The surface this nanobody covered on a bacterial ATPase ran along a stretch of β-strand and onto neighbouring helices and loops, mixing small hydrophobic patches with several acidic side chains. Structures and outcomes alike were computed, with each edit's effect inferred from a modelled interface rather than measured.

Target: MSEEKPSLKIVRRLKASPARVYAAWTRPELMARWWGPDAGPVLSAEADPRVGGGFRVVFQTLDGETHDCRGEYRQVEVDRKLVFTWEWVTLPERRSLVTIQLRPLEAGTEMTFTHAQFSDEAARDGHHAGWSGAFEKLDSLVAELEGADVGD

Starting nanobody: EVQLVESGGGLVEAGGSLRLSCVASGLTSSIAGMAWFRQVPGQEREFVSHIWWDSDTTYYADSVKGRFTISRDNAKNAMYLQMNELKPDDTAVYYCAALVLIKGPSGLYKVKLFWGQGTQVTVSS

A model of the two together, with the target as the first chain:
Amino acid sequence: MSEEKPSLKIVRRLKASPARVYAAWTRPELMARWWGPDAGPVLSAEADPRVGGGFRVVFQTLDGETHDCRGEYRQVEVDRKLVFTWEWVTLPERRSLVTIQLRPLEAGTEMTFTHAQFSDEAARDGHHAGWSGAFEKLDSLVAELEGADVGD
Amino acid sequence: EVQLVESGGGLVEAGGSLRLSCVASGLTSSIAGMAWFRQVPGQEREFVSHIWWDSDTTYYADSVKGRFTISRDNAKNAMYLQMNELKPDDTAVYYCAALVLIKGPSGLYKVKLFWGQGTQVTVSS
């Protein structure tokens, strides 16, 4: 019997350079603008995007619930790739793994997002929905940054 | 020390309007964005709306969408909430919050919310 843990993969084309997409994943002030599944606010964010560094994001969803997640960076390739663990602070035994790969396109970035090693299919499906909502905000954020900032 | 001072609360009949203001002072760090929350006694603070300090992108809780409008004036370090078509369910203490970019001892950046003291809004039926 296979013990393959559930996973999800989302491929998304973003209207911004790999550097801007990478910054949106690694700078706390930018993470605060898109993290979370809906329009609810991020209450705090911190990140140390180096191997062995950590991140933690606390956000509130529109239903009023507060969510507290954290992880540790396992691979960091500036503007190209991130690998980090992911867990709810209240459920550390359900740690999972995120891989983000950024490929430059002629007019933007192709982001391949993989979230793997979920404890069960319900967790996988819940995160798929959550990330899909968050990525709509990410699309808007990085497009805004690309249009406003010409000095890179 | 960052201080946030709300004003503009009060008593209004259902269907009426109020405009809340929040002014930030004591800033030694950059504001990333500002927000309104509200709280009914015995309940957790509920998100109402927020705006980023470097864009006009705004967000609203579903219960206020279409009735409330958030805005900012960076020159005055001020944020506003125009509340139209008020309902008794909008009765609460309204809190201003600022998301401030902080540089820690190691040089790493983080963001954290700071809170005002609140202003009461009461909507009579």

Numbering is sequential along each chain, not by an antibody scheme. At the start, the binder's framework residues Phe37 and Phe47 lay over target Pro41, Leu43 and Leu62, CDR2 met the helices, and CDR3 followed the strand.

The first mutant was Y59L, at a CDR2 tyrosine resting on target Ala39. Its predicted binding was weaker than that of the start, which remained the running best. No reliable pose emerged, though leucine may have lacked the ring's reach.

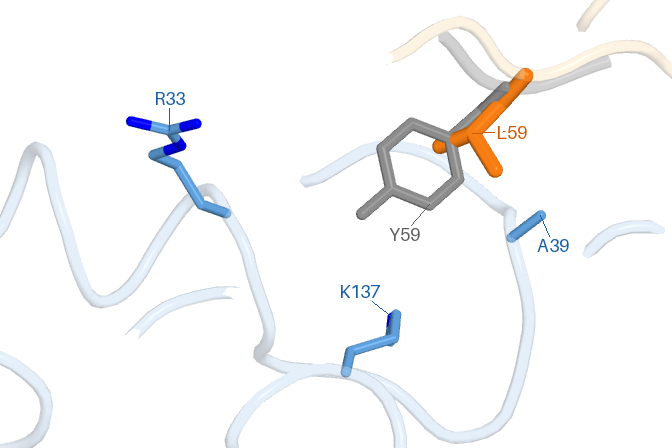
Y59L with target Arg33, Ala39 and Lys137, showing the old side chain in gray, the new in orange and target residues in blue. Here and below, any dashes link polar atoms that lie close in one sampled model; the text follows the consensus of the predictions, so the two can differ.

W52R/T57S/V111A changed a tryptophan lying on target Ala32 and Arg33, a threonine grazing Glu144, and a CDR3 valine against Pro28, Glu29 and Ala45. Modelled binding deteriorated sharply. The binder could not be placed with confidence. An arginine facing target Arg33 might be repelled, but the three effects could not be separated.

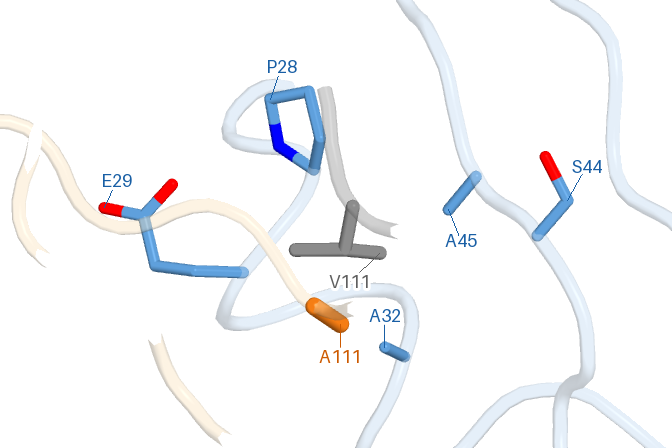
V111A with target Pro28, Glu29, Ala32, Ser44 and Ala45.

A32L enlarged the binder's own Ala32, a CDR1 residue with no consistent target contact. It was predicted to be strongly affinity-enhancing and became the running best. Leu32 lay against target Glu29, probably covering the aliphatic part of that side chain. This apparently outweighed losing Ser55's hydrogen bond to target Glu144 and the packing of Leu101 and Val111 on target Glu29 and Ala45, respectively.

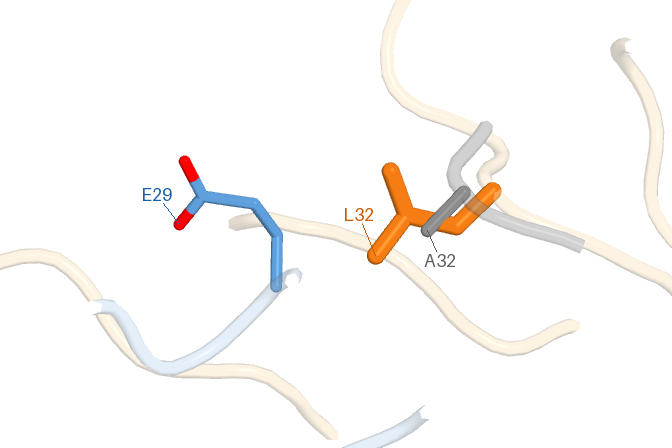
A32L with target Glu29.

Next came V111A alone, at a valine that touched target Pro28 and Glu29 and shared a backbone hydrogen bond with Ala45. Computed binding was far weaker than that of the running best. The pose was uncertain, but in this background the valine's methyl groups may have helped seat CDR3.

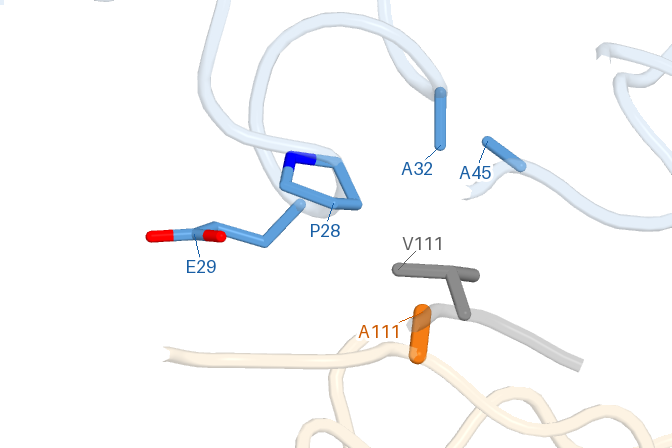
V111A laid onto the earlier design's pose, with target Pro28, Glu29, Ala32 and Ala45.

V111I added one carbon to that same valine. Predicted binding deteriorated greatly. The isoleucine held no stable contact with the target, suggesting that extra bulk fitted poorly where the two backbones met.

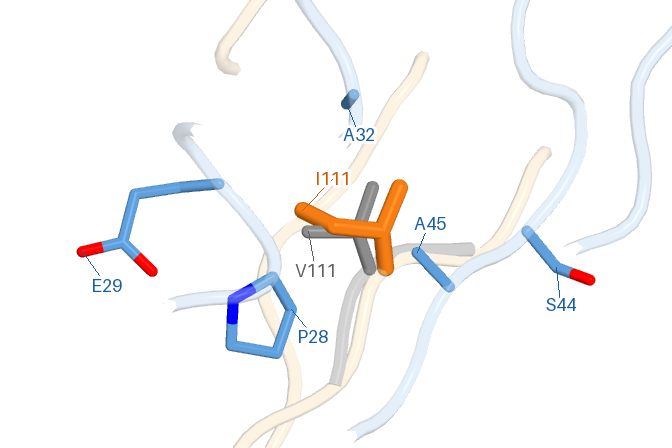
V111I with target Pro28, Glu29, Ala32, Ser44 and Ala45.

G104L replaced a CDR3 glycine that made no lasting target contact. The prediction was affinity-enhancing, and the edit joined A32L in the running best. Leucine found no steady partner either, so contacts did not explain the gain; it may have restricted a flexible loop.

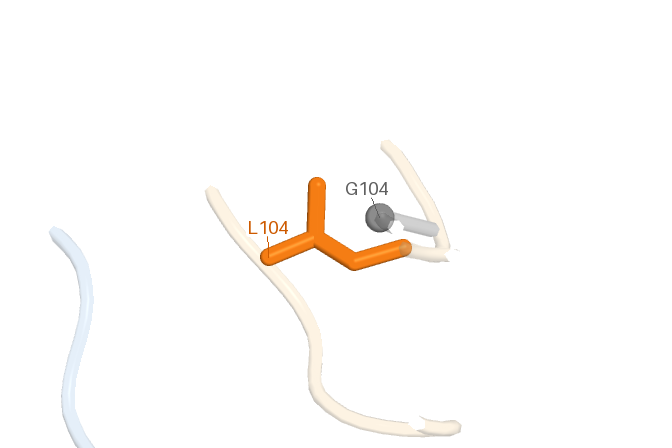
G104L, with no target residue close enough to draw.

S55A removed a CDR2 hydroxyl from a residue now only brushing target Glu144. Expected binding was on par with that of the running best, and serine stayed. Alanine brushed the same glutamate, while the salt bridge from binder Asp54 to target Arg33 disappeared. Such a bridge may contribute little when water competes for both charges.

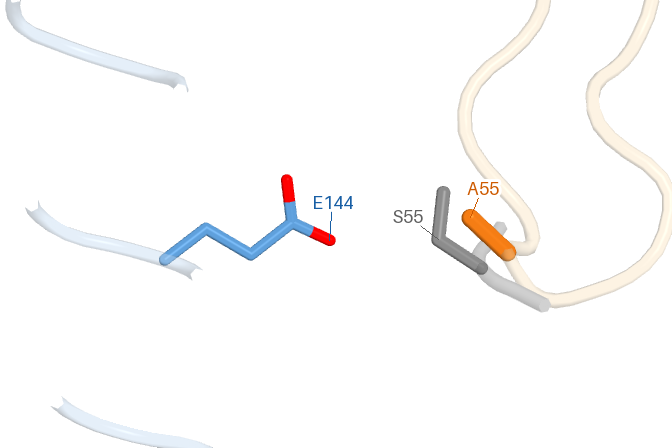
S55A with target Glu144.

W53R/V111A/K112A altered a tryptophan without steady contact, the valine on target Pro28 and Glu29, and a lysine skimming target Leu43 and Ser44. Modelled binding improved, and all three edits were carried forward. Ala111 kept its contact with Pro28 and the backbone bond to Ala45, Ala112 still skimmed the strand, and Arg53 had no regular partner. These contacts did not explain why V111A, so costly earlier, was now accommodated. Its companion edits, or Leu104, may have changed how the loop sat.

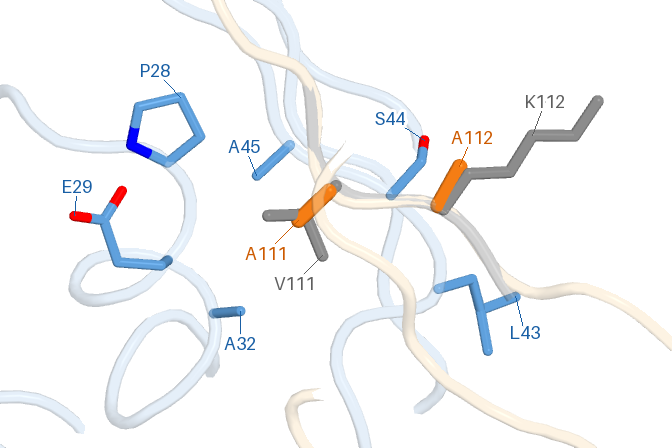
V111A and K112A with target Pro28, Glu29, Ala32, Leu43, Ser44 and Ala45.

W52S/L104M/Y109D replaced the tryptophan on target Ala32 and Arg33, a leucine now just reaching Glu46, and a tyrosine lightly touching Pro28, Glu46 and Ala47. The set was computed to be strongly affinity-reducing. No dependable pose remained. Losing the indole's packing or bringing aspartate near target Glu46 could each have contributed.

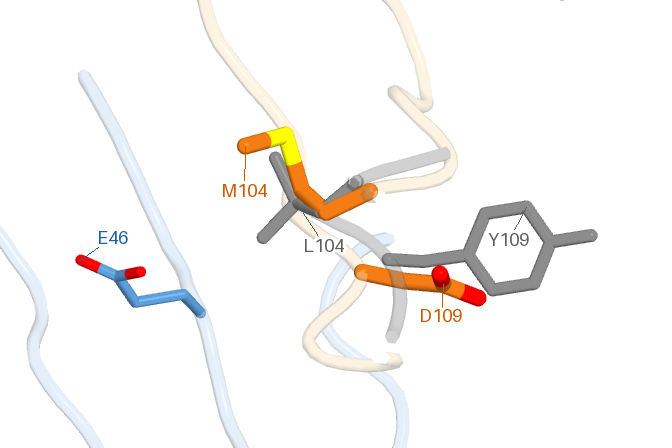
Y109D and L104M with target Glu46.

L113I changed a CDR3 leucine that met target Leu43 through both side-chain packing and a backbone hydrogen bond. Predicted binding roughly matched that of the running best, which was retained. Both interactions survived, although the Asp54 salt bridge did not, so the exact branching seemed unimportant.

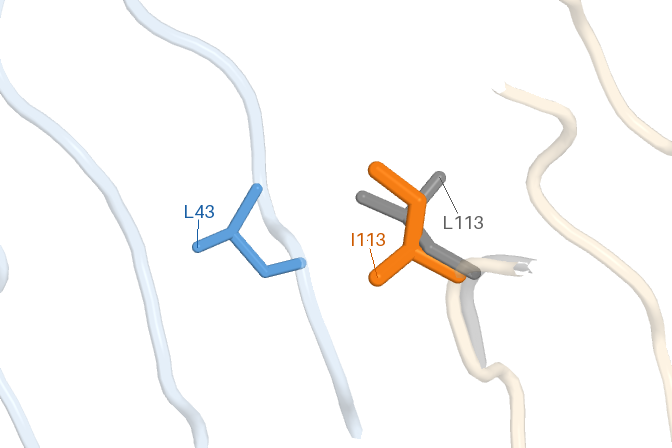
L113I with target Leu43.

H50L replaced a CDR2 histidine in marginal contact with target Ala39 and Pro41. Modelled binding remained comparable, and the edit was not kept. Leucine only grazed Pro41, binder Tyr59 settled onto Ala39, and the Asp54 salt bridge was lost, perhaps a set of small, offsetting changes.

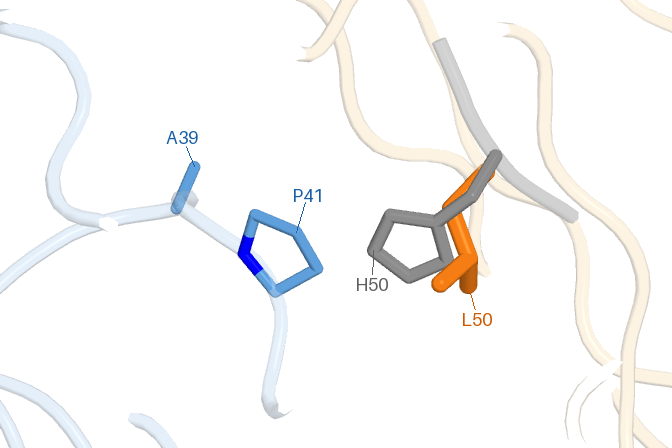
H50L with target Ala39 and Pro41.

S55V/L108I/L113V changed a serine once again hydrogen-bonded to target Glu144, along with the leucines on target Asp48 and Leu43. The prediction was affinity-neutral, leaving the running best unchanged. Val55 merely brushed target Arg33 and Glu144, and the Asp54 bridge went. Ile108 and Val113 preserved their predecessors' contacts, which probably mattered more.

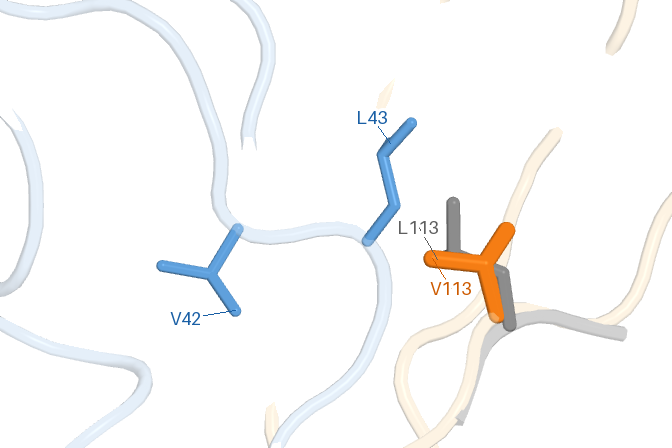
L113V with target Val42 and Leu43.

L99V shortened a CDR3 leucine that lightly touched target Ala32, Val42 and Leu43. Computed binding was weaker than that of the running best. Valine kept no steady contact, although binder Tyr59 gained packing on target Ala39. The longer leucine may have filled space between the target's helix and strand.

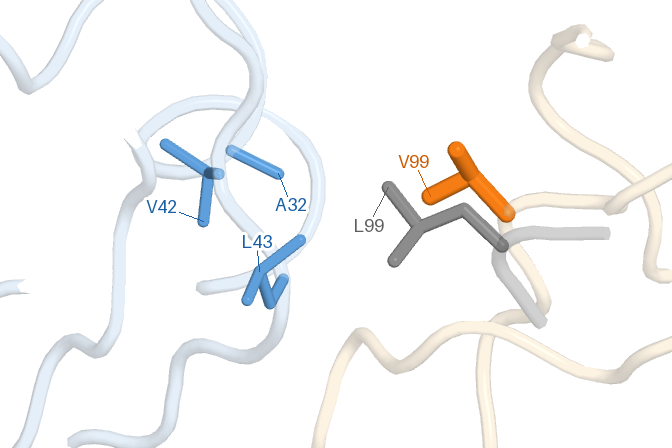
L99V with target Ala32, Val42 and Leu43.

W52I changed only the tryptophan spanning target Ala32 and Arg33. Predicted binding deteriorated. Isoleucine still lay on Arg33 but no longer on Ala32, and the Asp54 bridge was absent. Since neutral mutants had also lost that bridge, reduced coverage of the helix was the likelier cause.

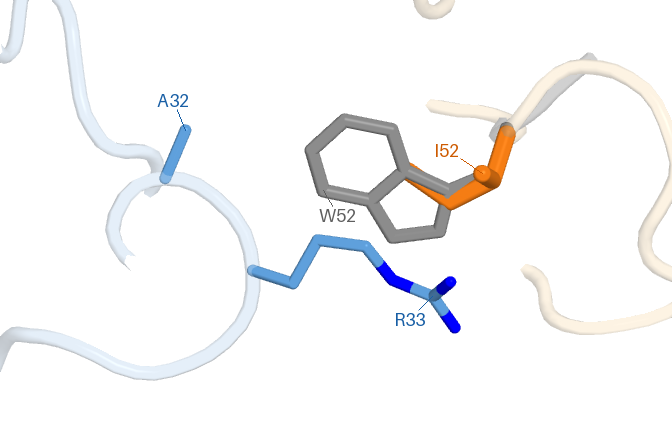
W52I with target Ala32 and Arg33.

A111G removed the methyl group resting on target Pro28, beside the backbone bond to Ala45. It was predicted to be strongly affinity-reducing. No trustworthy pose was found; glycine probably both gave up packing and loosened the backbone.

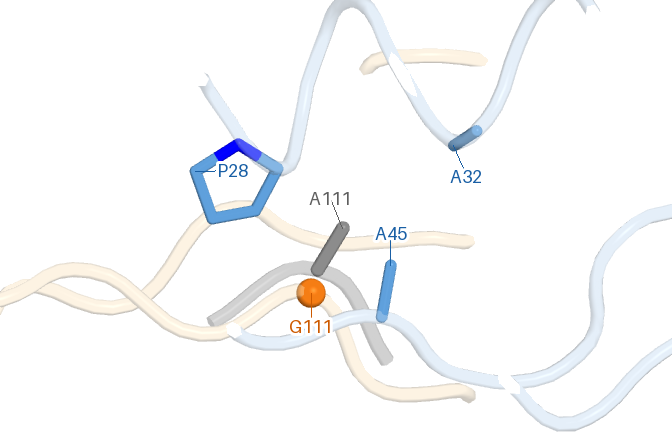
A111G with target Pro28, Ala32 and Ala45.

S55D put an acid in place of the serine bonded to target Glu144. Expected binding was level with that of the running best, which kept its serine. The aspartate sat near the like-charged glutamate at little apparent cost, suggesting that solvent screened this part of the interface.

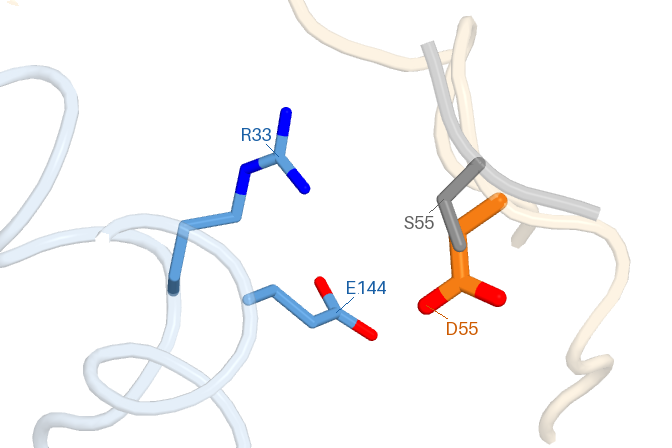
S55D with target Arg33 and Glu144.

D54R/T57Y/Y109L replaced the aspartate paired with target Arg33, a threonine without consistent contact, and the tyrosine skimming target Pro28, Glu46 and Ala47. Modelled binding deteriorated severely. The binder's placement was uncertain. Repulsion between Arg54 and target Arg33 was plausible, but so were crowding by Tyr57 and the loss of Tyr109.

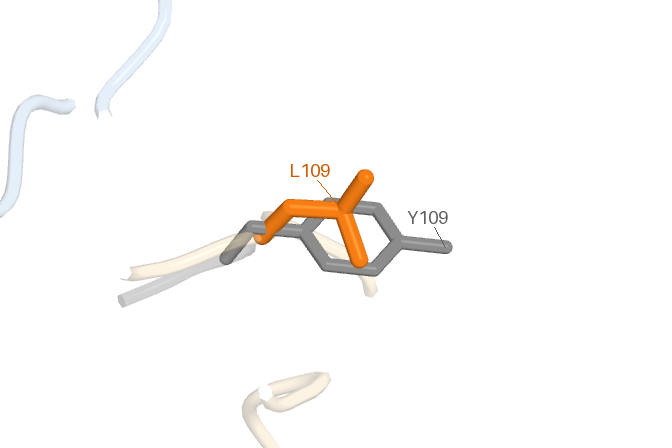
Y109L laid onto the earlier design's pose, with no target residue close enough to draw.

The best design overall was A32L/W53R/G104L/V111A/K112A, with a confidently modelled interface and predicted binding far stronger than that of the start.

Final sequence: EVQLVESGGGLVEAGGSLRLSCVASGLTSSILGMAWFRQVPGQEREFVSHIWRDSDTTYYADSVKGRFTISRDNAKNAMYLQMNELKPDDTAVYYCAALVLIKLPSGLYKAALFWGQGTQVTVSS

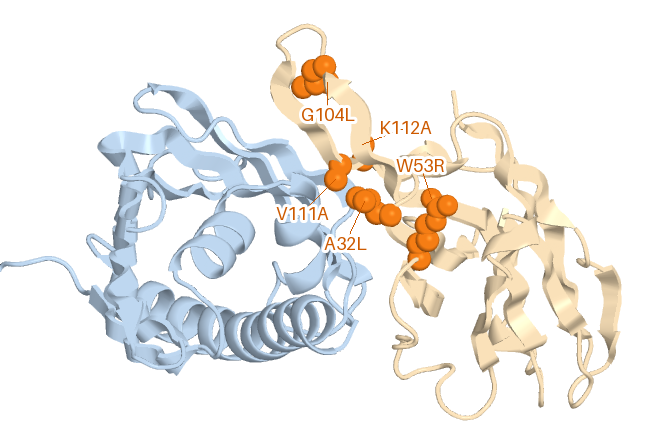
The whole final complex, with the target pale blue, the binder pale orange and side chains that differ from the start as orange spheres.

Against this target, the predictions favored a CDR3 whose backbone bonded to target Ala45 and Leu43 through binder positions 111 and 113. Position 111 needed a small side chain, valine or alanine depending on the surrounding sequence, whereas 113 accepted leucine, isoleucine or valine. They also favored broad hydrophobic cover, with Leu32 on target Glu29, Trp52 across target Ala32 and Arg33, and a full-length leucine at binder position 99. Leu104 helped without a clear contact, and the framework phenylalanines stayed over target Pro41 but were never varied.

The polar contacts of binder Asp54 and Ser55 seemed dispensable. The changes to avoid, as modelled, were glycine or isoleucine at 111 and smaller aliphatic replacements for Trp52 or Tyr59. Placing like charges near target Arg33 or Glu46 also looked risky, though that rested only on combined edits.